User: How does a nanobody hold on to a surface where acidic side chains sit among aromatic rings? Charges favour water or polar partners, while rings favour burial. The target is a DUF1330 domain-containing protein from Actinomycetes.

Target: MNTPNANSTIWIHHARARSSWYELDAEAKTTYAERWRAIDAAAIANGATSTGSHTVRGQSDYSTVEVWTFDSYDAAYDFWEQKVTAEYGRWFVFANSVGAKADT

Starting nanobody: QVQLVETGGGLVQPGGSLRLSCTASGYNFEFVPMNWVRQAPGKGLEWLSGIRGLSGRTYYVDSVKGRFTISRDNAKNTLYLQMNSLQPDDTAVYFCARSQFIGKDLEYFDYWGQGTQVTVSS

Modelled complex:
């Protein structure tokens, strides 16, 4: 069973800023953040959802987590490839987990 | 633990064909992009081809387009590379590798097989 609005792909993104990010000047940080924010906004306008960034504490090698849903597997990968092309991985260490709704 | 095992290498004549296989275990293969990378004698690693998970969208470096075909069988946890019209400069060790993204940036490739030798010689 498959409905038009049942977002079929979940994407869990953990991240931690590299030390070089903290050393970057404020104007450059703002420029990068605006670029990434535009990519986020475009994905949401096309039907993705996001929890926004949340702090992760305790046992994690990462400091933040975001949970996204996308209409398709390819939409999720297109989104994250845009972020990498916009130099996200230069400033953040990250790991992505991808899932689909479980079937029986 | 993640394991990737390549098979199917060997000696072929110029113009010949080979099909490489890579059997994966220890993760949900069907969701994760997979790649073929080769290393010719005395040279660095060269990304050749990649394939996304579920959708199976494929990508190729220009030098192998039309000759090589990447595919996957998610039910068998197996990645394939069909290589046609082989030439002597295709001689290399061929690796399968798991990545978060398709592309030449090997820093995003987290697990590698041991490789299989392909030799193209008359």
């Amino acid at each position: 069973m498959n409905t038009p609005n049942a977002n079929s792909t979940i994407w869990i993104h953990h991240a931690r800023a590299r030390s070089s990010w903290y050393e970057l000047d404020a104007e450059a940080k703002t420029t990068y953040a605006e670029r990434w924010r535009a990519i986020d906004a475009a994905a949401i306008a096309n039907g993705a959802t996001s929890t926004g960034s949340h702090t992760v504490r305790g046992q994690s090698d990462y400091s933040t987590v975001e949970v996204w849903t996308f209409d398709s597997y390819d939409a999720a990968y297109d989104f994250w490839e845009q972020k990498v092309t916009a130099e996200y991985g230069r400033w953040f260490v990250f790991a992505n987990s991808v899932g689909a709704k479980a079937d029986t | 633990q993640v394991q990737l095992v390549e098979t199917g290498g060997g000696l072929v004549q110029p113009g010949g064909s080979l099909r490489l296989s890579c059997t994966a275990s220890g993760y949900n293969f069907e969701f994760v992009p997979m790649n073929w990378v080769r290393q010719a004698p005395g040279k660095g690693l060269e990304w050749l081809s990649g394939i996304r998970g579920l959708s199976g969208r494929t990508y190729y470096v220009d030098s192998v387009k039309g000759r090589f075909t990447i595919s996957r069988d998610n039910a068998k946890n197996t990645l394939y590379l069909q290589m046609n019209s082989l030439q002597p400069d295709d001689t290399a060790v061929y690796f399968c590798a798991r990545s978060q993204f398709i592309g030449k940036d090997l820093e995003y490739f987290d697990y590698w097989g041991q490789g299989t030798q392909v030799t193209v010689s008359s």

Expert: The binder has to cover the rings while compensating any charges it shields from water. All structures and outcomes here are computed predictions, with no measured affinities behind them. Numbering runs sequentially along each chain, not by an antibody scheme. Each trial makes a replacement in the best design so far, called the reference, and is compared with it.

User: In the binder's CDR3 loop, Gln100 hydrogen-bonds to the backbone and side chain of target Asn96. Is glutamine 100 to proline an upgrade?

Expert: No, a predicted downgrade, with no reliable pose. Proline has neither a polar side chain nor a backbone NH, so it probably forfeits those bonds, and it may also constrain the loop.

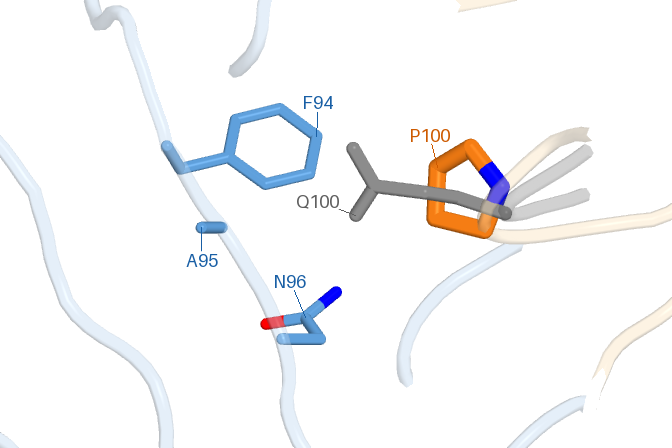
Glutamine 100 to proline near target Phe94, Ala95 and Asn96, with the old side chain gray, the new one orange and target residues blue. Dashes in these pictures mark polar contacts in a single prediction; only those that persist from model to model count as bonds in the text.

User: Binder Arg52, in CDR2, forms salt bridges with target Asp74, Asp78 and Glu81, bonds to the Asp74 backbone, and lies against Tyr73 and Tyr77. Is binding diminished by changing arginine 52 to asparagine?

Expert: Yes, predicted binding is greatly diminished, and the binder's placement becomes uncertain. A short, neutral amide presumably cannot span three carboxylates.

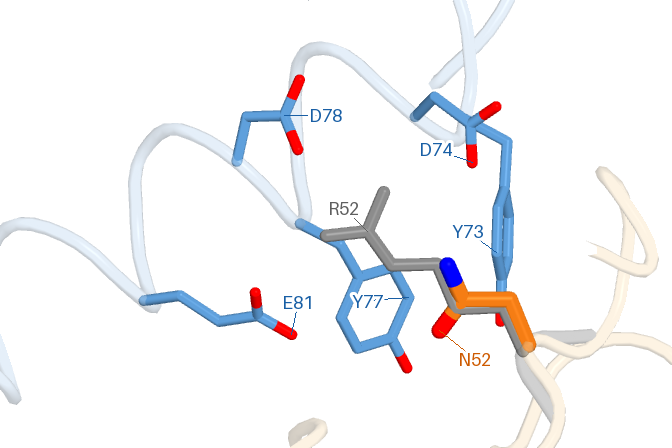
Arginine 52 to asparagine, overlaid on the earlier pose, with target Asp74, Asp78 and Glu81.

User: Binder Phe101, in CDR3, nestles against target Trp80, Glu81, Val84 and Phe94. Does phenylalanine 101 to glutamate make this a better binder?

Expert: No, a worse one by prediction. No dependable pose emerges, but a carboxylate likely suits this mostly hydrophobic patch poorly, and target Glu81 could repel it.

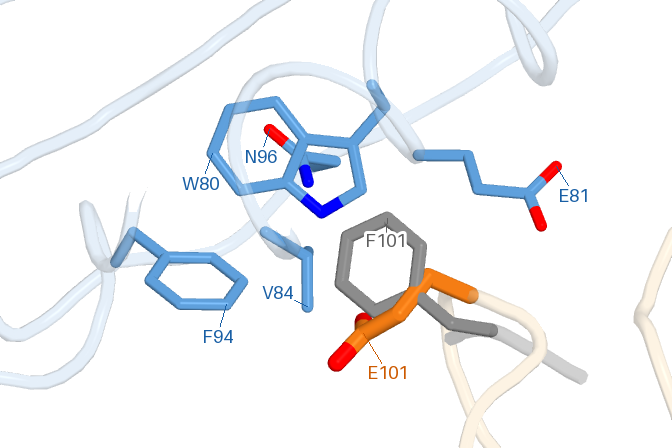
Phenylalanine 101 to glutamate beside target Trp80, Glu81, Val84 and Phe94.

User: Return to binder Arg52 and its three salt bridges. Is arginine 52 to valine favourable or unfavourable for binding?

Expert: Strongly unfavourable, as modelled, and the pose is unresolved. Small, nonpolar valine offers the acids no partner, which probably explains the loss.

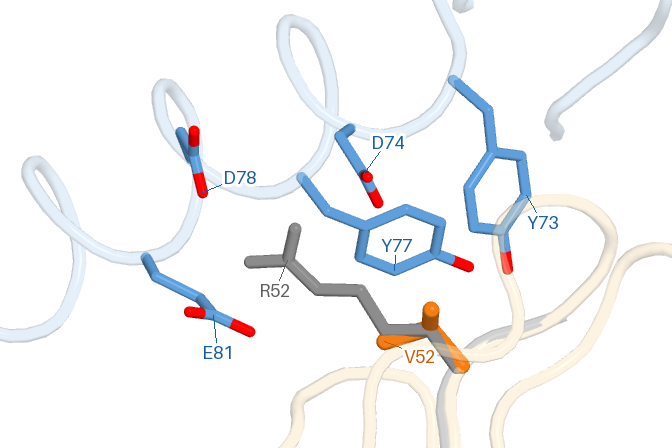
Arginine 52 to valine, overlaid on the earlier pose, with target Asp74, Asp78 and Glu81.

User: Binder Glu107, in CDR3, only grazes target Arg18. Would glutamate 107 to aspartate tighten or loosen the grip?

Expert: Neither, the prediction suggests, so the reference stays. Asp107 makes no lasting contact, and binder Phe101 loses its packing against target Trp80. Shortening a peripheral side chain while keeping its charge seems to matter little.

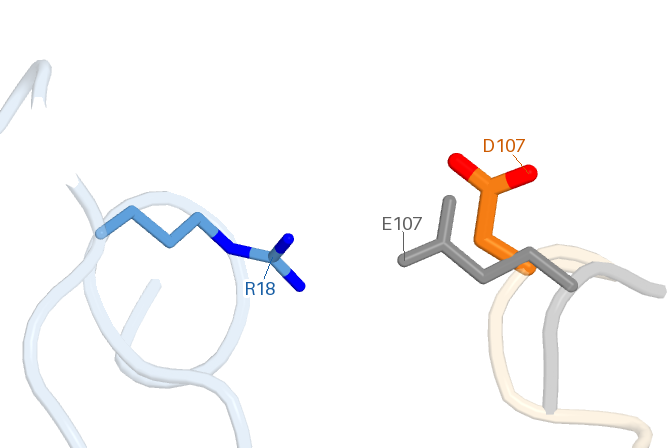
Glutamate 107 to aspartate near target Arg18.

User: Binder Pro33, in CDR1, rests against target Tyr77. What is the net effect of proline 33 to tryptophan?

Expert: A net loss in predicted binding. The new contacts are uncertain, though the bulky double ring may be hard to accommodate.

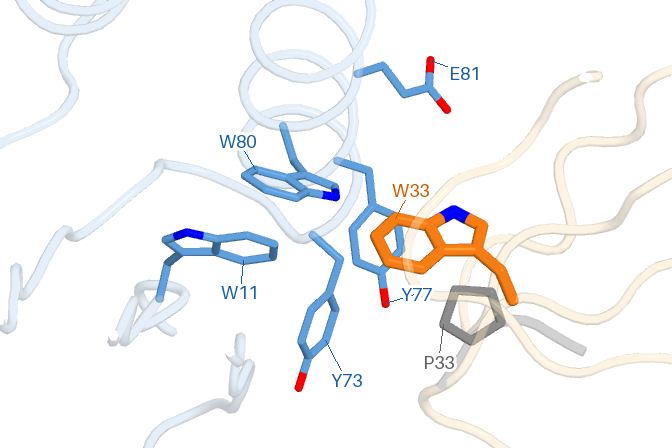
Proline 33 to tryptophan among target Tyr73, Tyr77, Trp80 and Glu81.

User: At that same contact with target Tyr77, is proline 33 to leucine an upgrade?

Expert: No, a computed downgrade, again without a trustworthy pose. Extra hydrophobic bulk alone does not appear to help here.

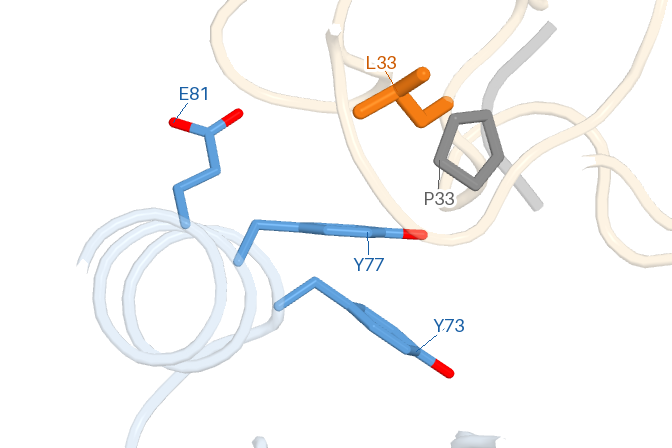
Proline 33 to leucine near target Tyr73, Tyr77 and Glu81.

User: Binder Arg52 presents a positive charge to the three target acids. Is binding diminished in the arginine 52 to lysine variant?

Expert: Yes, sharply diminished in the prediction, with no clear placement. Since asparagine, valine and lysine all fare badly, the site probably needs more than charge: arginine's flat guanidinium can donate hydrogen bonds in several directions while lying against a ring.

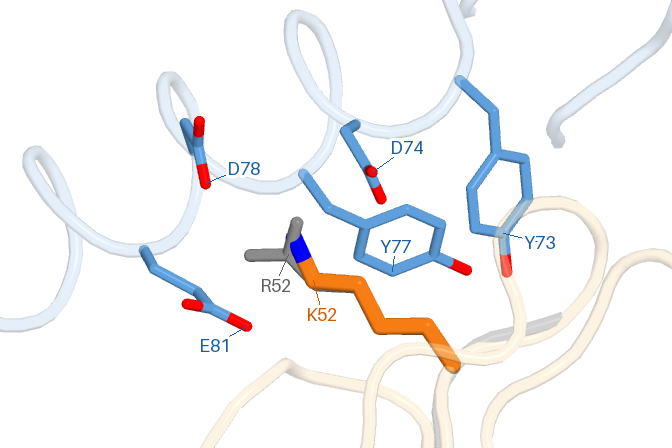
Arginine 52 to lysine, overlaid on the earlier pose, with target Asp74, Asp78 and Glu81.

User: Binder Pro33 still sits against target Tyr77. Does proline 33 to tyrosine make a better binder?

Expert: Yes, a far better one by prediction, and it becomes the reference. Tyr33 packs against target Tyr77 and Glu81 and hydrogen-bonds to Glu81, so it plausibly serves both the aromatic and the acidic character of the site.

The pose also shifts. Binder Phe31 gains packing with target Trp11, Ala76 and Tyr77, giving up Ala100 and a backbone hydrogen bond to Tyr73, while binder Arg52 leaves target Tyr73. Some of the benefit may come from this rearrangement.

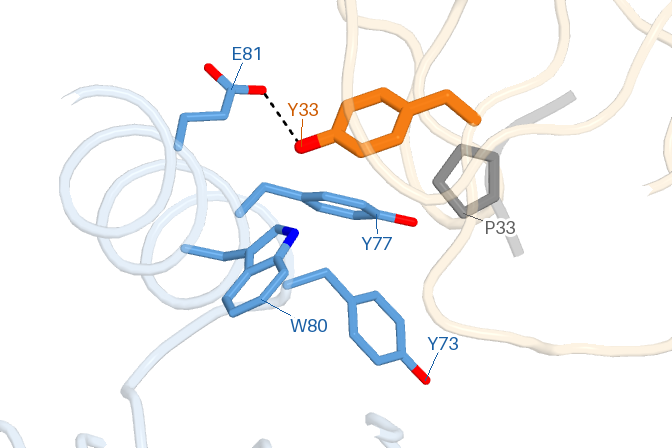
Proline 33 to tyrosine among target Tyr73, Tyr77, Trp80 and Glu81.

User: Binder Asp105, in CDR3, has no consistent contact with the target. Is aspartate 105 to arginine favourable or unfavourable?

Expert: Very unfavourable for modelled binding. Arg105 finds no stable partner either. Binder Phe31 loses its packing with target Trp11, Ala76 and Tyr77, while gaining a backbone hydrogen bond to Tyr77. The local contacts do not explain this distant effect.

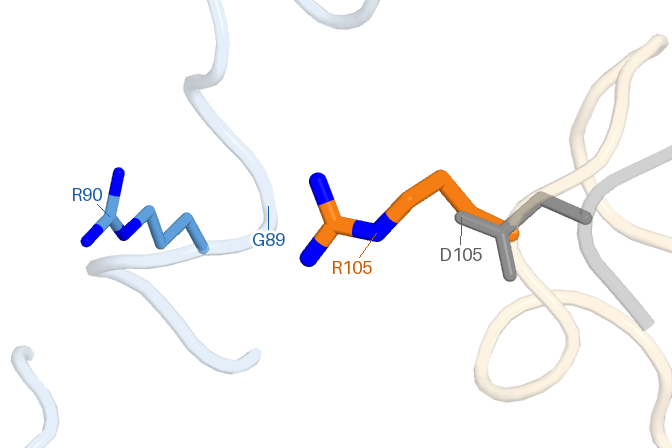
Aspartate 105 to arginine near target Gly89 and Arg90.

User: Binder Glu30, in CDR1, just brushes target Tyr77. Would glutamate 30 to glycine tighten or loosen the grip?

Expert: It is expected to tighten it, and Gly30 joins Tyr33 in the reference. The glycine backbone hydrogen-bonds to target Tyr77. Added flexibility may allow that approach, and removing a negative charge near an acidic surface could also help.

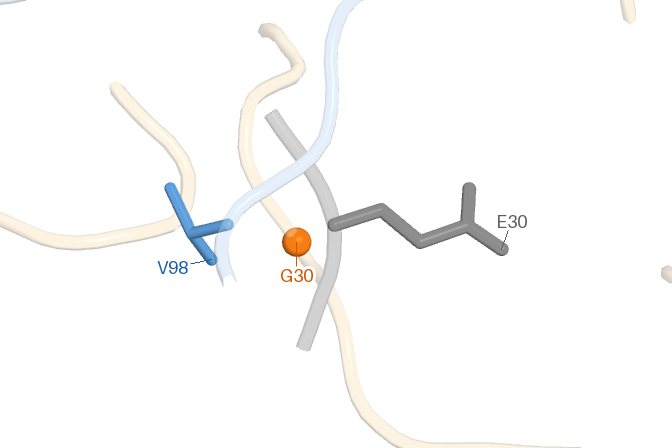
Glutamate 30 to glycine, shown with target Val98.

User: Binder Leu54, in CDR2, now touches target Tyr73, Tyr77 and Val98, and its backbone bonds to Tyr77. What is the net effect of leucine 54 to tyrosine?

Expert: A net loss in computed binding. Tyr54 keeps all the same contacts, so they leave the decline unexplained.

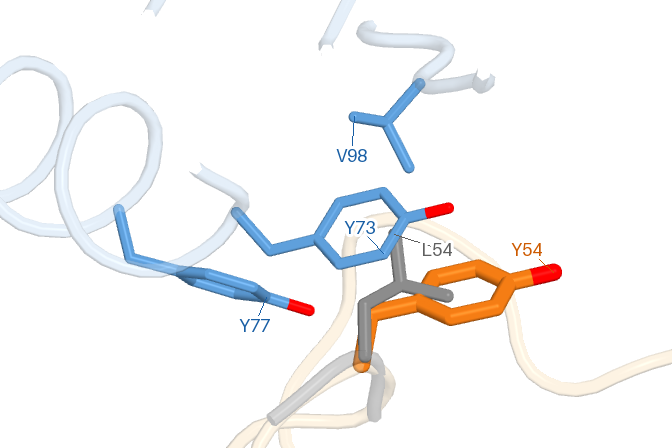
Leucine 54 to tyrosine beside target Tyr73, Tyr77 and Val98.

User: Binder Tyr33 lies against target Tyr77 and Glu81 and hydrogen-bonds to the latter. Is tyrosine 33 to asparagine an upgrade?

Expert: No, a large predicted downgrade. Asn33 only skims target Tyr73 and Tyr77, and the pose shifts. Binder Phe31 trades its packing with target Trp11, Ala76 and Tyr77 for a backbone bond to Tyr73. Binder Gln100 gains a bond to target Asn96, and binder Phe101 meets target Tyr77, apparently without compensating. Asparagine is probably too short to do tyrosine's job.

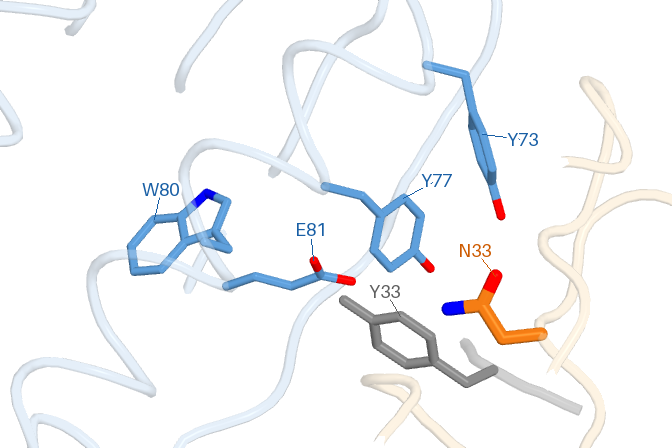
Tyrosine 33 to asparagine among target Tyr73, Tyr77, Trp80 and Glu81.

User: Starting again from binder Tyr33, against target Tyr77 and Glu81, is binding diminished by tyrosine 33 to histidine?

Expert: Yes, modelled binding is much diminished, and no convincing pose results. Histidine has a ring and can donate a hydrogen bond, but likely lacks the reach.

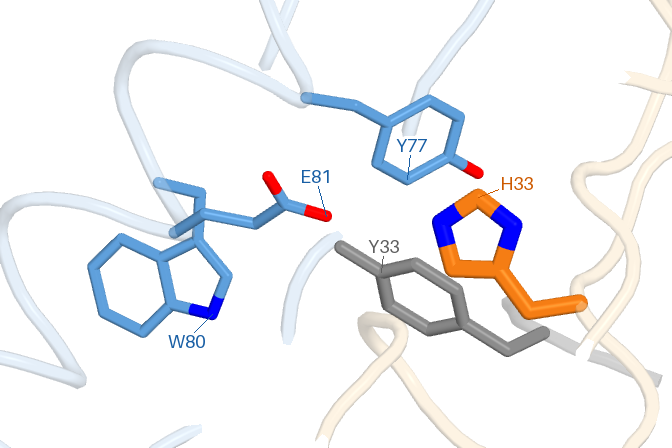
Tyrosine 33 to histidine near target Tyr77, Trp80 and Glu81.

User: Binder Phe31, in CDR1, is surrounded by target Trp11, Ala76, Tyr77, Trp80, Asn96 and Val98. Does phenylalanine 31 to tyrosine make a better binder?

Expert: No, a far worse one, as predicted. Tyr31 retains only a glancing contact with target Tyr77. Binder Val32 and Gln100 pick up contacts around target Ala95 and Asn96, but binder Arg52 loses its bond to the target Asp74 backbone, and binder Leu54 its packing with target Tyr77. The pocket probably has no room or partner for the added hydroxyl.

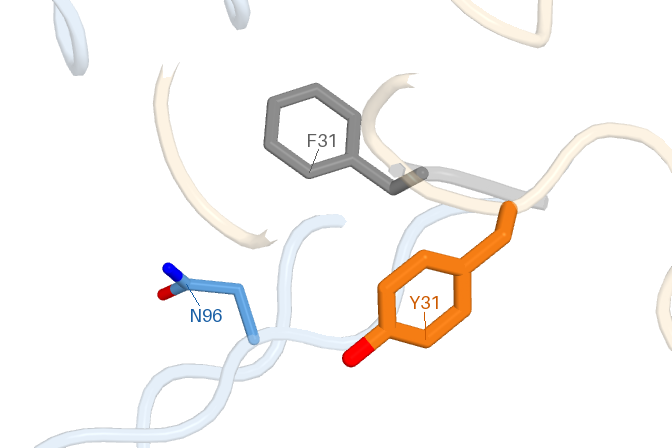
Phenylalanine 31 to tyrosine near target Asn96, with the old binder overlaid on the new pose.

User: Binder Ile102, in CDR3, scarcely reaches target Glu81. Is isoleucine 102 to arginine favourable or unfavourable?

Expert: Highly unfavourable in the prediction. Arg102 packs against target Glu81 without forming a salt bridge. Binder Arg57 gains one with target Asp74, but binder Arg52, Tyr59 and Tyr108 lose contacts with the target's Asp74 backbone, Glu81 and Phe94, respectively. Another long cation may disturb a network that already serves these acids.

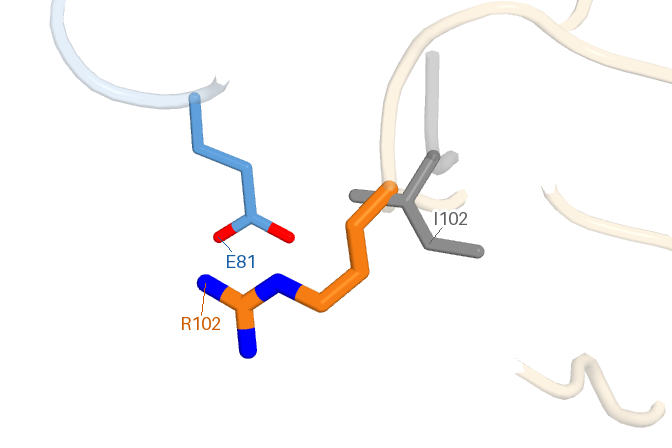
Isoleucine 102 to arginine beside target Glu81.

User: Given binder Tyr33's packing and its bond to target Glu81, would tyrosine 33 to valine tighten or loosen the grip?

Expert: It is expected to loosen it considerably. The pose is uncertain, but valine presumably supplies neither the ring's broad contact nor the hydrogen bond.

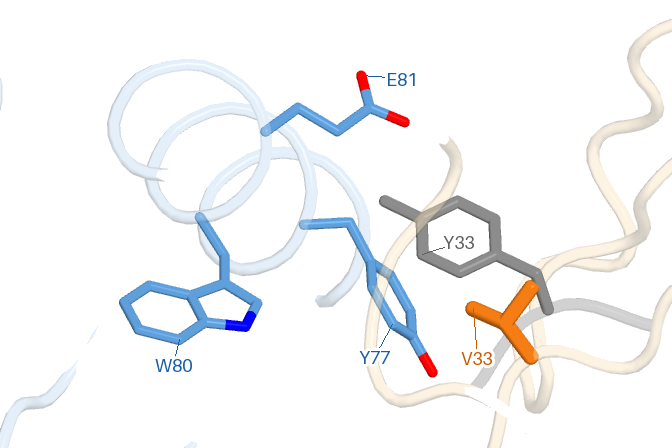
Tyrosine 33 to valine near target Tyr77, Trp80 and Glu81.

User: In the reference, binder Arg57 of CDR2 makes only marginal contact with target Asp74 and Asp78. What is the net effect of arginine 57 to lysine?

Expert: Essentially no net effect on predicted binding, so Arg57 stays. Lys57 lightly touches target Asp74. At this edge of the interface, either cation seems adequate.

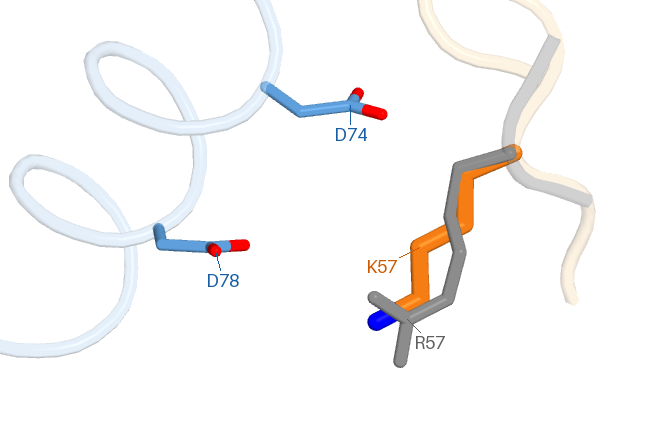
Arginine 57 to lysine near target Asp74 and Asp78.

User: Binder Tyr33 meets target Tyr77 and Glu81 with a ring and a hydroxyl. Is tyrosine 33 to phenylalanine an upgrade?

Expert: No, a steep computed downgrade, with no well-defined pose. This replacement removes only the hydroxyl, which suggests that its bond to target Glu81 is central to tyrosine's advantage.

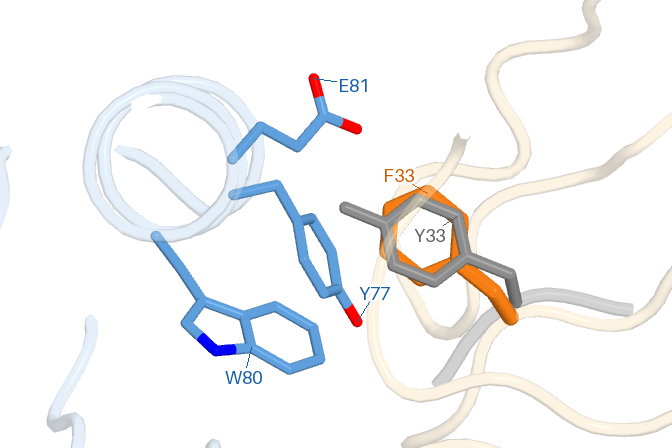
Tyrosine 33 to phenylalanine near target Tyr77, Trp80 and Glu81.

User: Which design is best overall?

Expert: The one carrying proline 33 to tyrosine and glutamate 30 to glycine. It is predicted to bind far better than the start, with a confidently modelled interface.

Final nanobody: QVQLVETGGGLVQPGGSLRLSCTASGYNFGFVYMNWVRQAPGKGLEWLSGIRGLSGRTYYVDSVKGRFTISRDNAKNTLYLQMNSLQPDDTAVYFCARSQFIGKDLEYFDYWGQGTQVTVSS

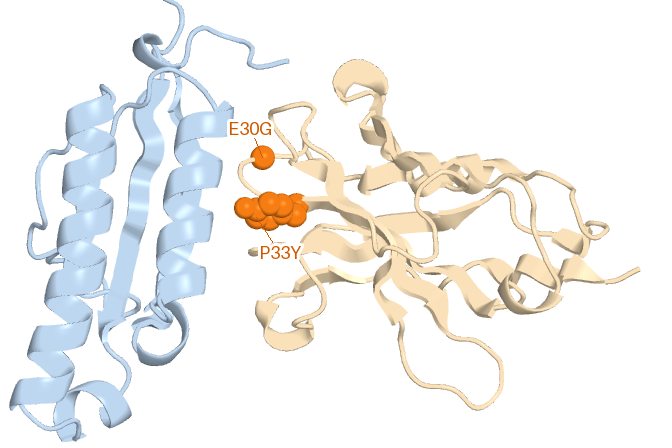
The final complex, with the target pale blue, the binder pale orange and the replacements at binder positions 30 and 33 as orange spheres.

User: What does this target want from a binder?

Expert: The predictions favour three specific binder side chains: phenylalanine at 31 for the pocket around target Trp11 and Trp80, tyrosine at 33 for target Tyr77 and Glu81, and arginine at 52 for target Asp74, Asp78 and Glu81. Even close chemical relatives fare much worse at each.

Around that core, they favour glycine at binder position 30, whose backbone joins those of Val32, Gly53 and Leu54 in bonding to target Tyr77. They prefer leucine to tyrosine at 54, and phenylalanine to glutamate at 101, which shares target Val84 with binder Tyr108. Binder positions 57 and 107 tolerate the like-charged replacements tried.

They disfavour proline at binder position 100 and added arginines at 102 or 105. Although the site is acidic, predicted binding appears to depend more on precisely placed hydrogen-bond donors and rings than on extra positive charge.